Substitutions in a nanobody designed against a bacterial addiction module antidote protein

The target is a bacterial addiction module antidote protein, or possibly one domain of it: MNSGTSRPHDEAVVEMLKADPEFANEYLAVALEQADQPGGQQALLAALRHIAEAQGMSAVAERAGMPRESLYRALSPRGNPTLKTWLAVLNATGLHLSVVRPH

The starting binder is a nanobody of 118 residues: QVQLVESGGGLVQPGGSLRLSCVDSRSILGTYINNWYRQAPGKERELVAALLQGGASGYADSVKGRFTISRDNAKNTVYLQMRDLKPEDTAVYYCNLEAPFRDTDFPWGQGTQVTVSS

Here is the predicted structure of the unmutated complex.
């Protein structure tokens, strides 16, 4: 059973994330802004997964202090990582949260 | 439903320029990622440029530095400015919308043909 039909698209997005830190920052920021919408948590996990893929899943997992398989599961579409885990992954990708006020 | 109409393609010589347009009849471009794709004969459709809701843009390596994506919300139009065109840029170009990380089922338009040859 074929489970993935848009792999070339995802690969292109990962390459864009690799090439441009400002694109990557906005990519995650948009997912965060929409996190409370229907499907928003899944979108947020996918955004961080693509950023981790852009940096290398094994390298990110090592920096986050977890097995690669645990990182993959935590960022999967059905993942529900703890806040501690989510922050560890964010830090391992070189990103930090900040707070901005909407208008 | 969402209807996106591509235009601005044509026949150009290598080194030439074209600007493609994609008009959105429902005025929802600012809500989604705005993407340009291309499909050359015998190849899979590939993403060449992406414009995020806040204005950040990304490009495939093969077009970086030569293509620029932009949006005019007042005209409900996203553009792909192509410069220094090469024969390998020959393809049908499509625009489409993408919800971040969710399944999005926006119908594809007919596309606009770009042919780069001497």
């Amino acid at each position: 059973m074929n489970s993935g039909t848009s792999r070339p698209h995802d690969e292109a997005v990962v390459e864009m994330l690799k090439a441009d830190p400002e694109f990557a920052n906005e990519y995650l920021a948009v997912a965060l802004e929409q996190a409370d919408q229907p499907g928003g948590q899944q979108a947020l996990l996918a955004a961080l997964r693509h950023i981790a893929e852009a940096q290398g899943m094994s390298a990110v997992a090592e920096r986050a202090g977890m097995p690669r398989e645990s990182l993959y599961r935590a960022l999967s579409p059905r993942g529900n990582p703890t806040l501690k885990t989510w922050l560890a992954v964010l830090n391992a990708t070189g990103l930090h949260l900040s707070v901005v006020r909407p208008h | 439903q969402v209807q996106l109409v591509e235009s601005g393609g044509g026949l150009v010589q290598p080194g030439g320029s074209l600007r493609l347009s994609c008009v959105d009849s429902r005025s929802i471009l600012g809500t989604y990622i705005n993407n340009w794709y291309r499909q050359a004969p015998g190849k899979e459709r590939e993403l060449v440029a992406a414009l995020l809701q806040g204005g950040a843009s990304g490009y495939a390596d093969s077009v970086k530095g030569r293509f620029t994506i932009s949006r005019d919300n007042a005209k409900n139009t996203v553009y792909l400015q192509m410069r220094d065109l090469k024969p390998e840029d020959t393809a049908v170009y499509y625009c489409n919308l993408e919800a971040p990380f969710r399944d999005t089922d926006f119908p594809w338009g007919q596309g606009t043909q770009v042919t780069v040859s001497s």

Numbering runs sequentially along each chain and follows no antibody scheme. All structures and binding effects here are computed, not measured, and may be mistaken.

The site is mostly helical. The nanobody framework meets target H9, A12 and M16, CDR2 lies against target F23, E26 and Y27, and CDR3 reaches target V30 and the alanines A43, A46 and A47. Each trial is compared with the parent sequence, meaning the best design up to that point.

Trial 1, S to F at position 57 in CDR2, is predicted to be strongly deleterious. The serine only grazes target D20 and F23, and with phenylalanine the nanobody cannot be placed reliably. A rigid ring may not fit at this edge.

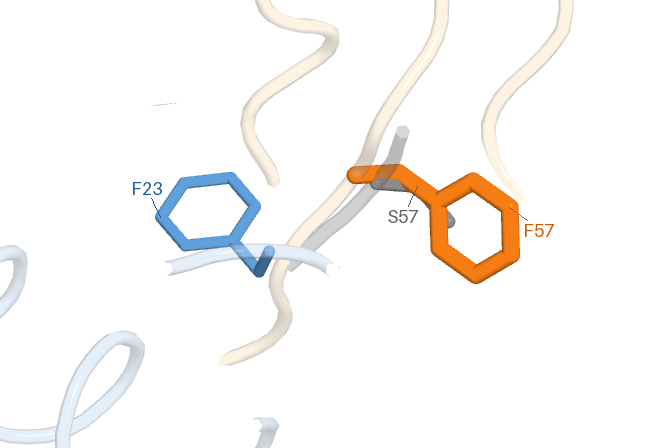
S to F at position 57, overlaid on the parent pose near target F23, with the old side chain gray, the new one orange and the target blue. Each close-up shows one of several predicted models, with close polar atoms joined by dashes; the text goes by what most predictions agree on, which may be fewer bonds.

Trial 2 combines T to L at position 31 with Y to D at position 59, and predicted affinity is far lower. Binder T31, in CDR1, has no stable contact, while Y59, in CDR2, brushes target M16. The variant has no dependable pose. A charge beside methionine could be unfavorable, but either substitution may be responsible.

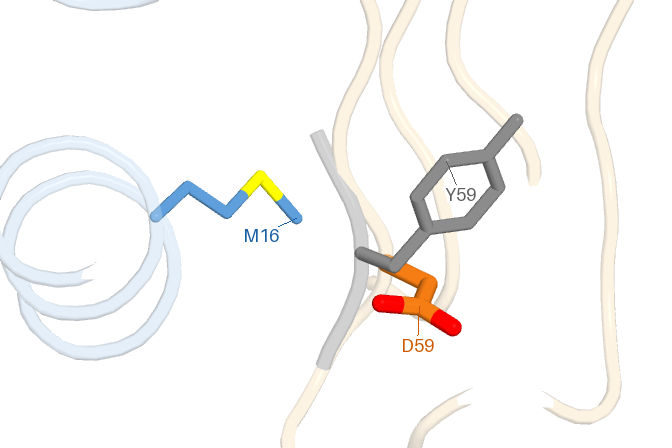
Y to D at position 59, beside target M16.

In trial 3, F to Y at position 101 in CDR3 is predicted to be neutral, so the parent sequence stays. The phenylalanine rests against target Y27, A31, A43, A46 and A47. With tyrosine the pose shifts and the ring meets target G39 instead, which suggests that the original hydrophobic contacts are dispensable.

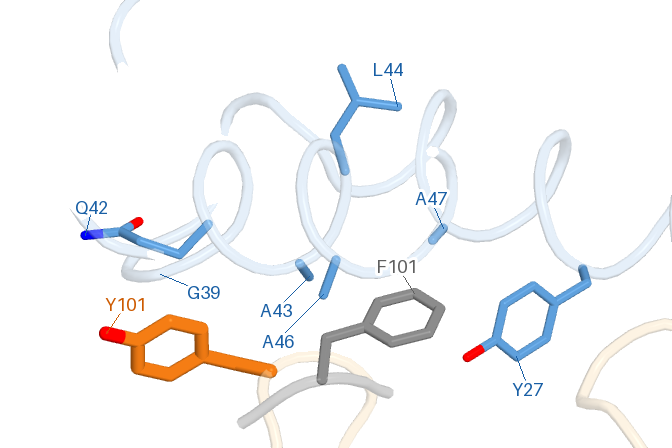
F to Y at position 101, with target residues including Y27, G39, A43, A46 and A47.

Trial 4, G to P at position 55 with A to L at position 56, underperforms badly in silico. Both original CDR2 residues hydrogen bond through their backbones to target E26, and the alanine also nestles against target F23 and E26. No credible complex emerges. Proline's constrained backbone or leucine's bulk could each disrupt this turn.

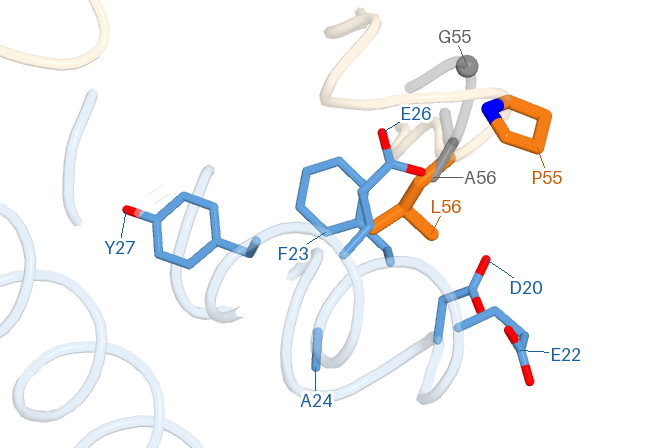
G to P at position 55 and A to L at position 56, overlaid on the parent pose around target F23, E26 and Y27.

Trial 5 makes S to R at position 57 and G to T at position 58, and the modelled interaction gets much weaker. In the parent, this stretch of CDR2 lightly touches target M16, D20 and F23. The variant's placement is uncertain. Both side chains grow, so crowding by either is plausible.

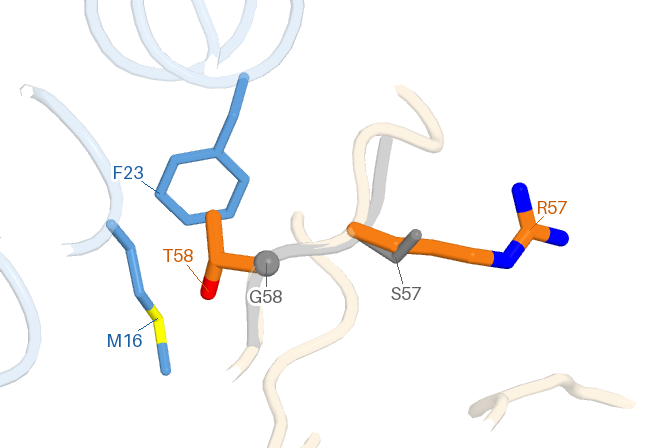
S to R at position 57 and G to T at position 58, overlaid on the parent pose near target M16 and F23.

Trial 6, E to D at position 98 in CDR3, leaves predicted affinity about the same and is not kept. The shorter acid still hydrogen bonds to target H9. Elsewhere, binder R102 gains a hydrogen bond to target Q34 while binder F101 loses target A31, changes that may offset each other.

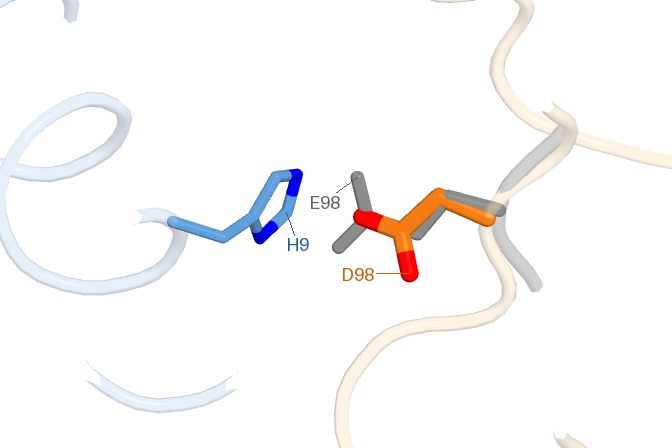
E to D at position 98, beside target H9.

In trial 7, E to R at position 98 performs on a par with the parent sequence in silico and is set aside. Arginine trades the hydrogen bond to target H9 for packing against it and forms a salt bridge with target D10. Apparently this position does not require a negative charge.

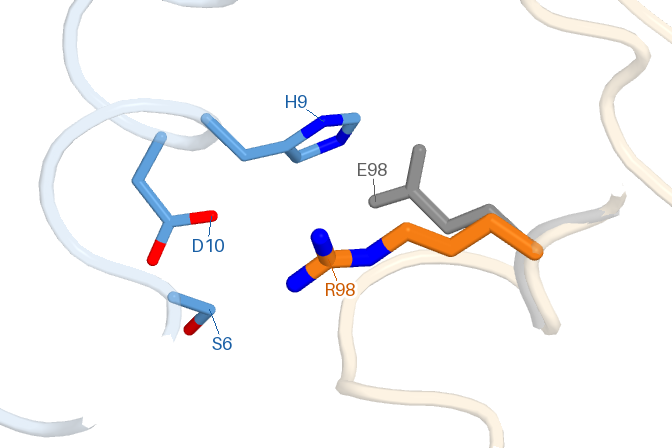
E to R at position 98, with target S6, H9 and D10.

Trial 8, L to P at position 52 in CDR2, is expected to reduce affinity sharply. The leucine lies against target F23, E26 and Y27, and the proline variant finds no convincing pose. Proline probably both removes hydrophobic cover and distorts the backbone.

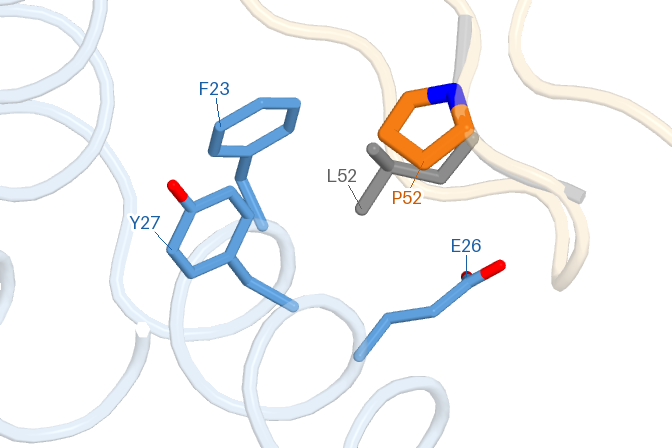
L to P at position 52, overlaid on the parent pose against target F23, E26 and Y27.

With A to P at position 56 in trial 9, predicted affinity is far lower. The alanine touches target F23 and makes a backbone hydrogen bond to target E26. Proline has no amide hydrogen to offer a carboxylate, which may be why the complex becomes poorly defined.

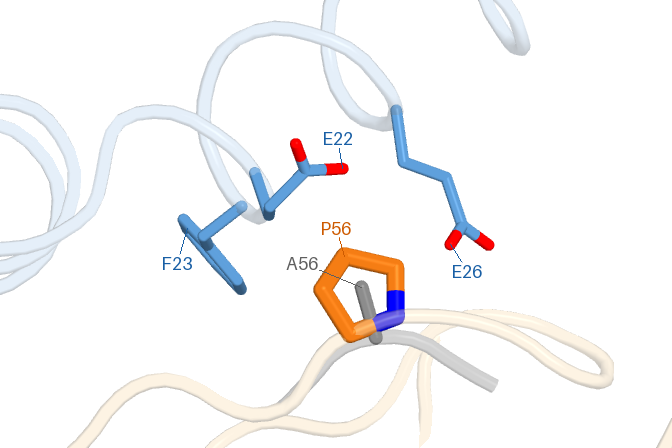
A to P at position 56, overlaid on the parent pose near target E22, F23 and E26.

Trial 10, G to I at position 55, underperforms in silico by a wide margin. The glycine backbone hydrogen bonds to target E26, whereas the variant cannot be positioned with confidence. The turn may need a conformation that is easy for glycine and costly for isoleucine.

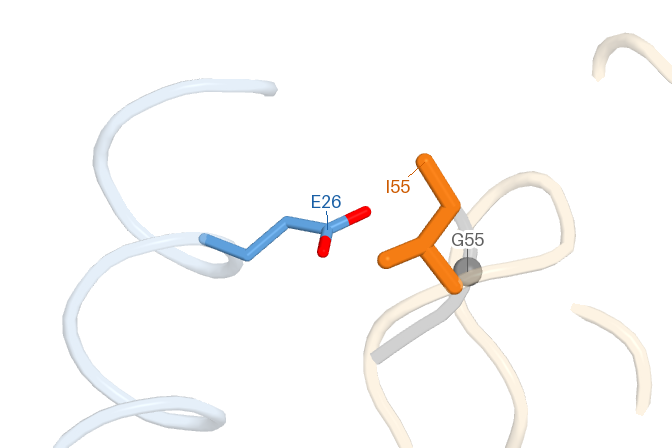
G to I at position 55, overlaid on the parent pose beside target E26.

In trial 11, G to Y at position 58 makes the modelled interaction much weaker. Glycine skims target M16 and F23, and tyrosine leaves no trustworthy pose, perhaps for lack of room. The starting design is still the parent sequence.

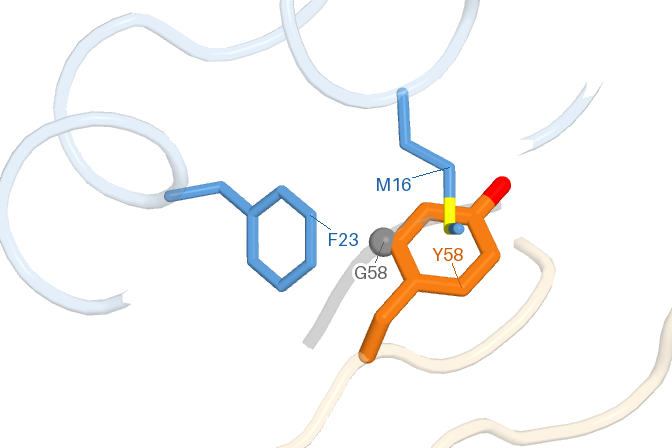
G to Y at position 58, with target M16 and F23.

Trial 12, G to N at position 54 in CDR2, is predicted to be beneficial and gives a new parent sequence. Glycine offers target E26 a backbone hydrogen bond. Asparagine also bonds to it and reaches target V30, while binder Q53 gains a hydrogen bond to target Q34. These gains seem to outweigh the losses: binder G55 and A56 give up their backbone bonds to target E26, and the alanine leaves target F23.

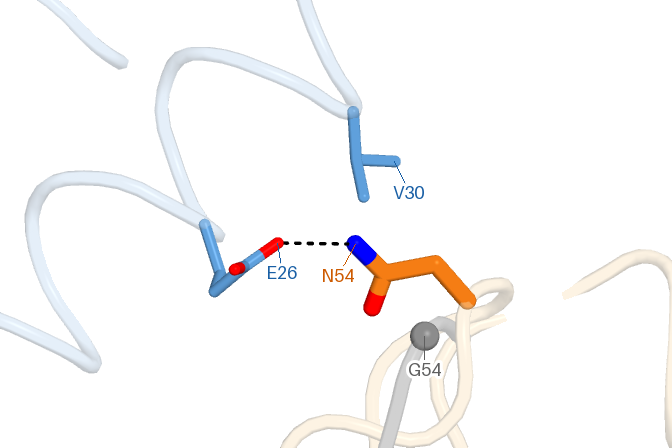
G to N at position 54, with target E26 and V30.

Trial 13, F to T at position 101, outperforms the parent sequence in silico and is carried forward. In this parent the ring lies on target Q42, A43 and A46. Threonine contacts target G39, Q42 and A43 in a shifted pose. A smaller side chain may let CDR3 settle more comfortably against the helix.

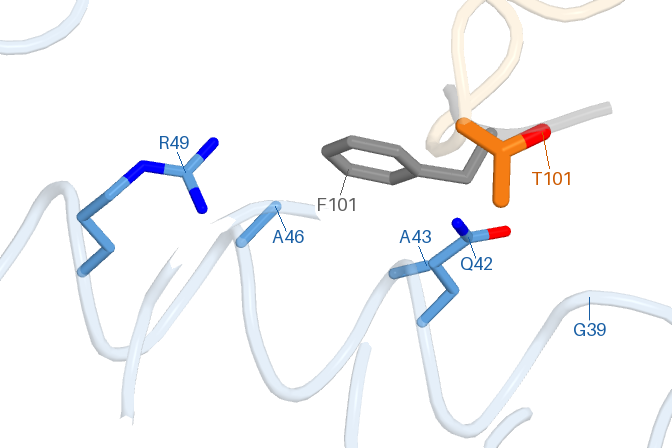
F to T at position 101, with target G39, Q42, A43, A46 and R49.

For L to I at position 52, in trial 14, predicted affinity is lower. Isoleucine keeps the contacts with target F23, E26 and Y27 but misses V30, which leucine now reaches. Since the two are equal in size, the branching pattern seems to matter.

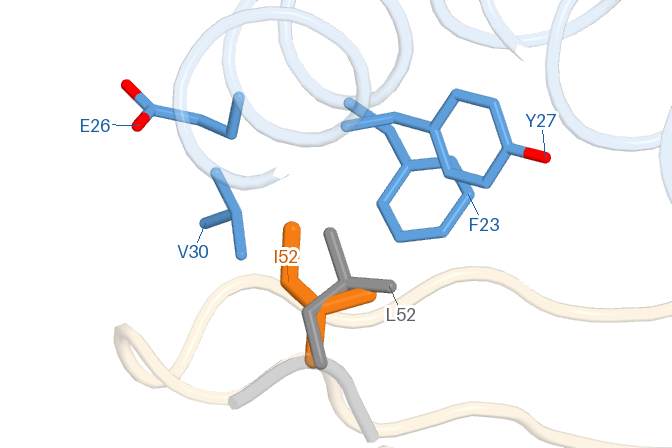
L to I at position 52, with target F23, E26, Y27 and V30.

Trial 15 pairs L to T at position 52 with R to G at position 102 and is expected to reduce affinity greatly. The leucine covers the target's aromatic patch, while the CDR3 arginine only brushes target T5, S6, H9 and D10. No reliable complex is found. The other results at position 52 point to the loss of leucine, although this trial does not isolate it.

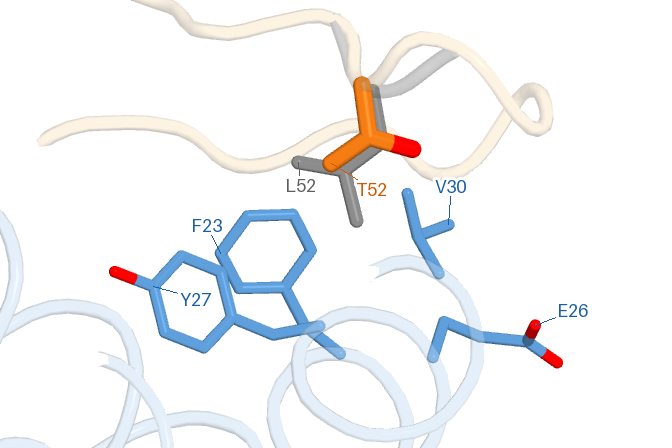
L to T at position 52, overlaid on the parent pose against target F23, E26, Y27 and V30.

Trial 16 makes E to S at position 98 and A to T at position 99; the modelled interaction gets stronger, and both are kept. Serine gives up the hydrogen bond to target H9 and only grazes it, and neither residue at position 99 has a stable contact. Binder P100 gains target Y27 and A47, and binder D103 comes against target H9, while binder Y37 and T101 lose packing with target H9 and G39, respectively. The benefit may come from a reseated CDR3, and neither substitution can be credited alone.

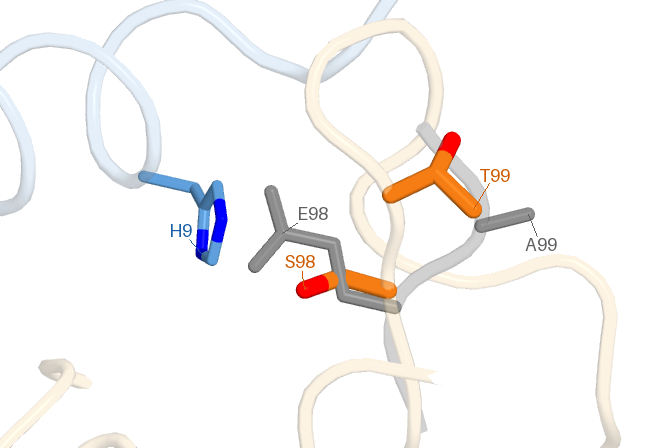
E to S at position 98 and A to T at position 99, near target H9.

Trial 17, S to R at position 57 with R to T at position 102, is predicted to be neutral and is not adopted. Binder R57 skims target D20 and F23 as serine does. Position 102 goes from no stable contact to a slight one with target D10, and binder D103 loses its packing against target H9. The tolerance of R57 casts suspicion on T58 in trial 5, though the parent sequences differ.

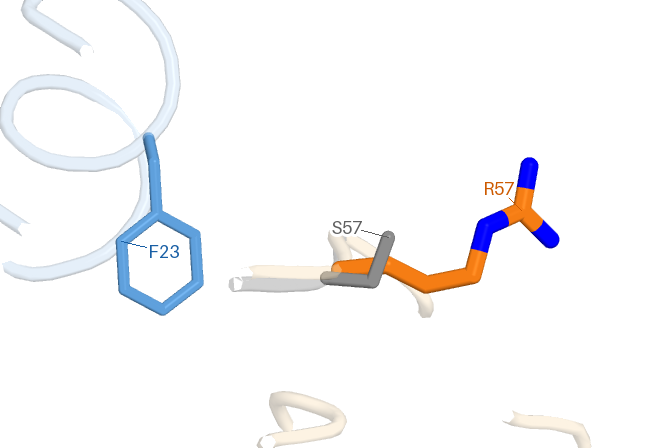
S to R at position 57, beside target F23.

The best design carries N54, S98, T99 and T101, and far outperforms the starting sequence in silico, with a confidently predicted interface: QVQLVESGGGLVQPGGSLRLSCVDSRSILGTYINNWYRQAPGKERELVAALLQNGASGYADSVKGRFTISRDNAKNTVYLQMRDLKPEDTAVYYCNLSTPTRDTDFPWGQGTQVTVSS

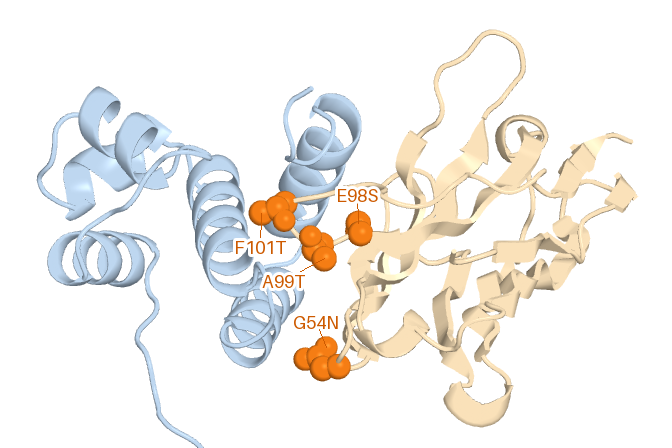
The final complex, with the target pale blue, the binder pale orange and the side chains that differ from the start as orange spheres.

The predictions favor a binder that covers target F23, E26, Y27 and V30 with leucine at position 52, supported by an asparagine at 54 that hydrogen bonds to target E26. In the framework, which the trials leave untested, Y37 hydrogen bonds to target H9 and L47 covers target H9, A12 and M16. In CDR3, P100 lies on target Y27 and the alanine patch, and D103 meets target S6 and H9. Threonine is favored over phenylalanine at 101, beside target Q42 and A43, and S98 with T99 is favored as a pair.

The predictions argue against replacing binder L52, even with isoleucine, against proline at 52 or 56, against bulky residues in place of G55 or G58, and against phenylalanine at 57. A salt bridge from position 98 brings no predicted gain, so this surface appears to reward close fit more than added charge or size.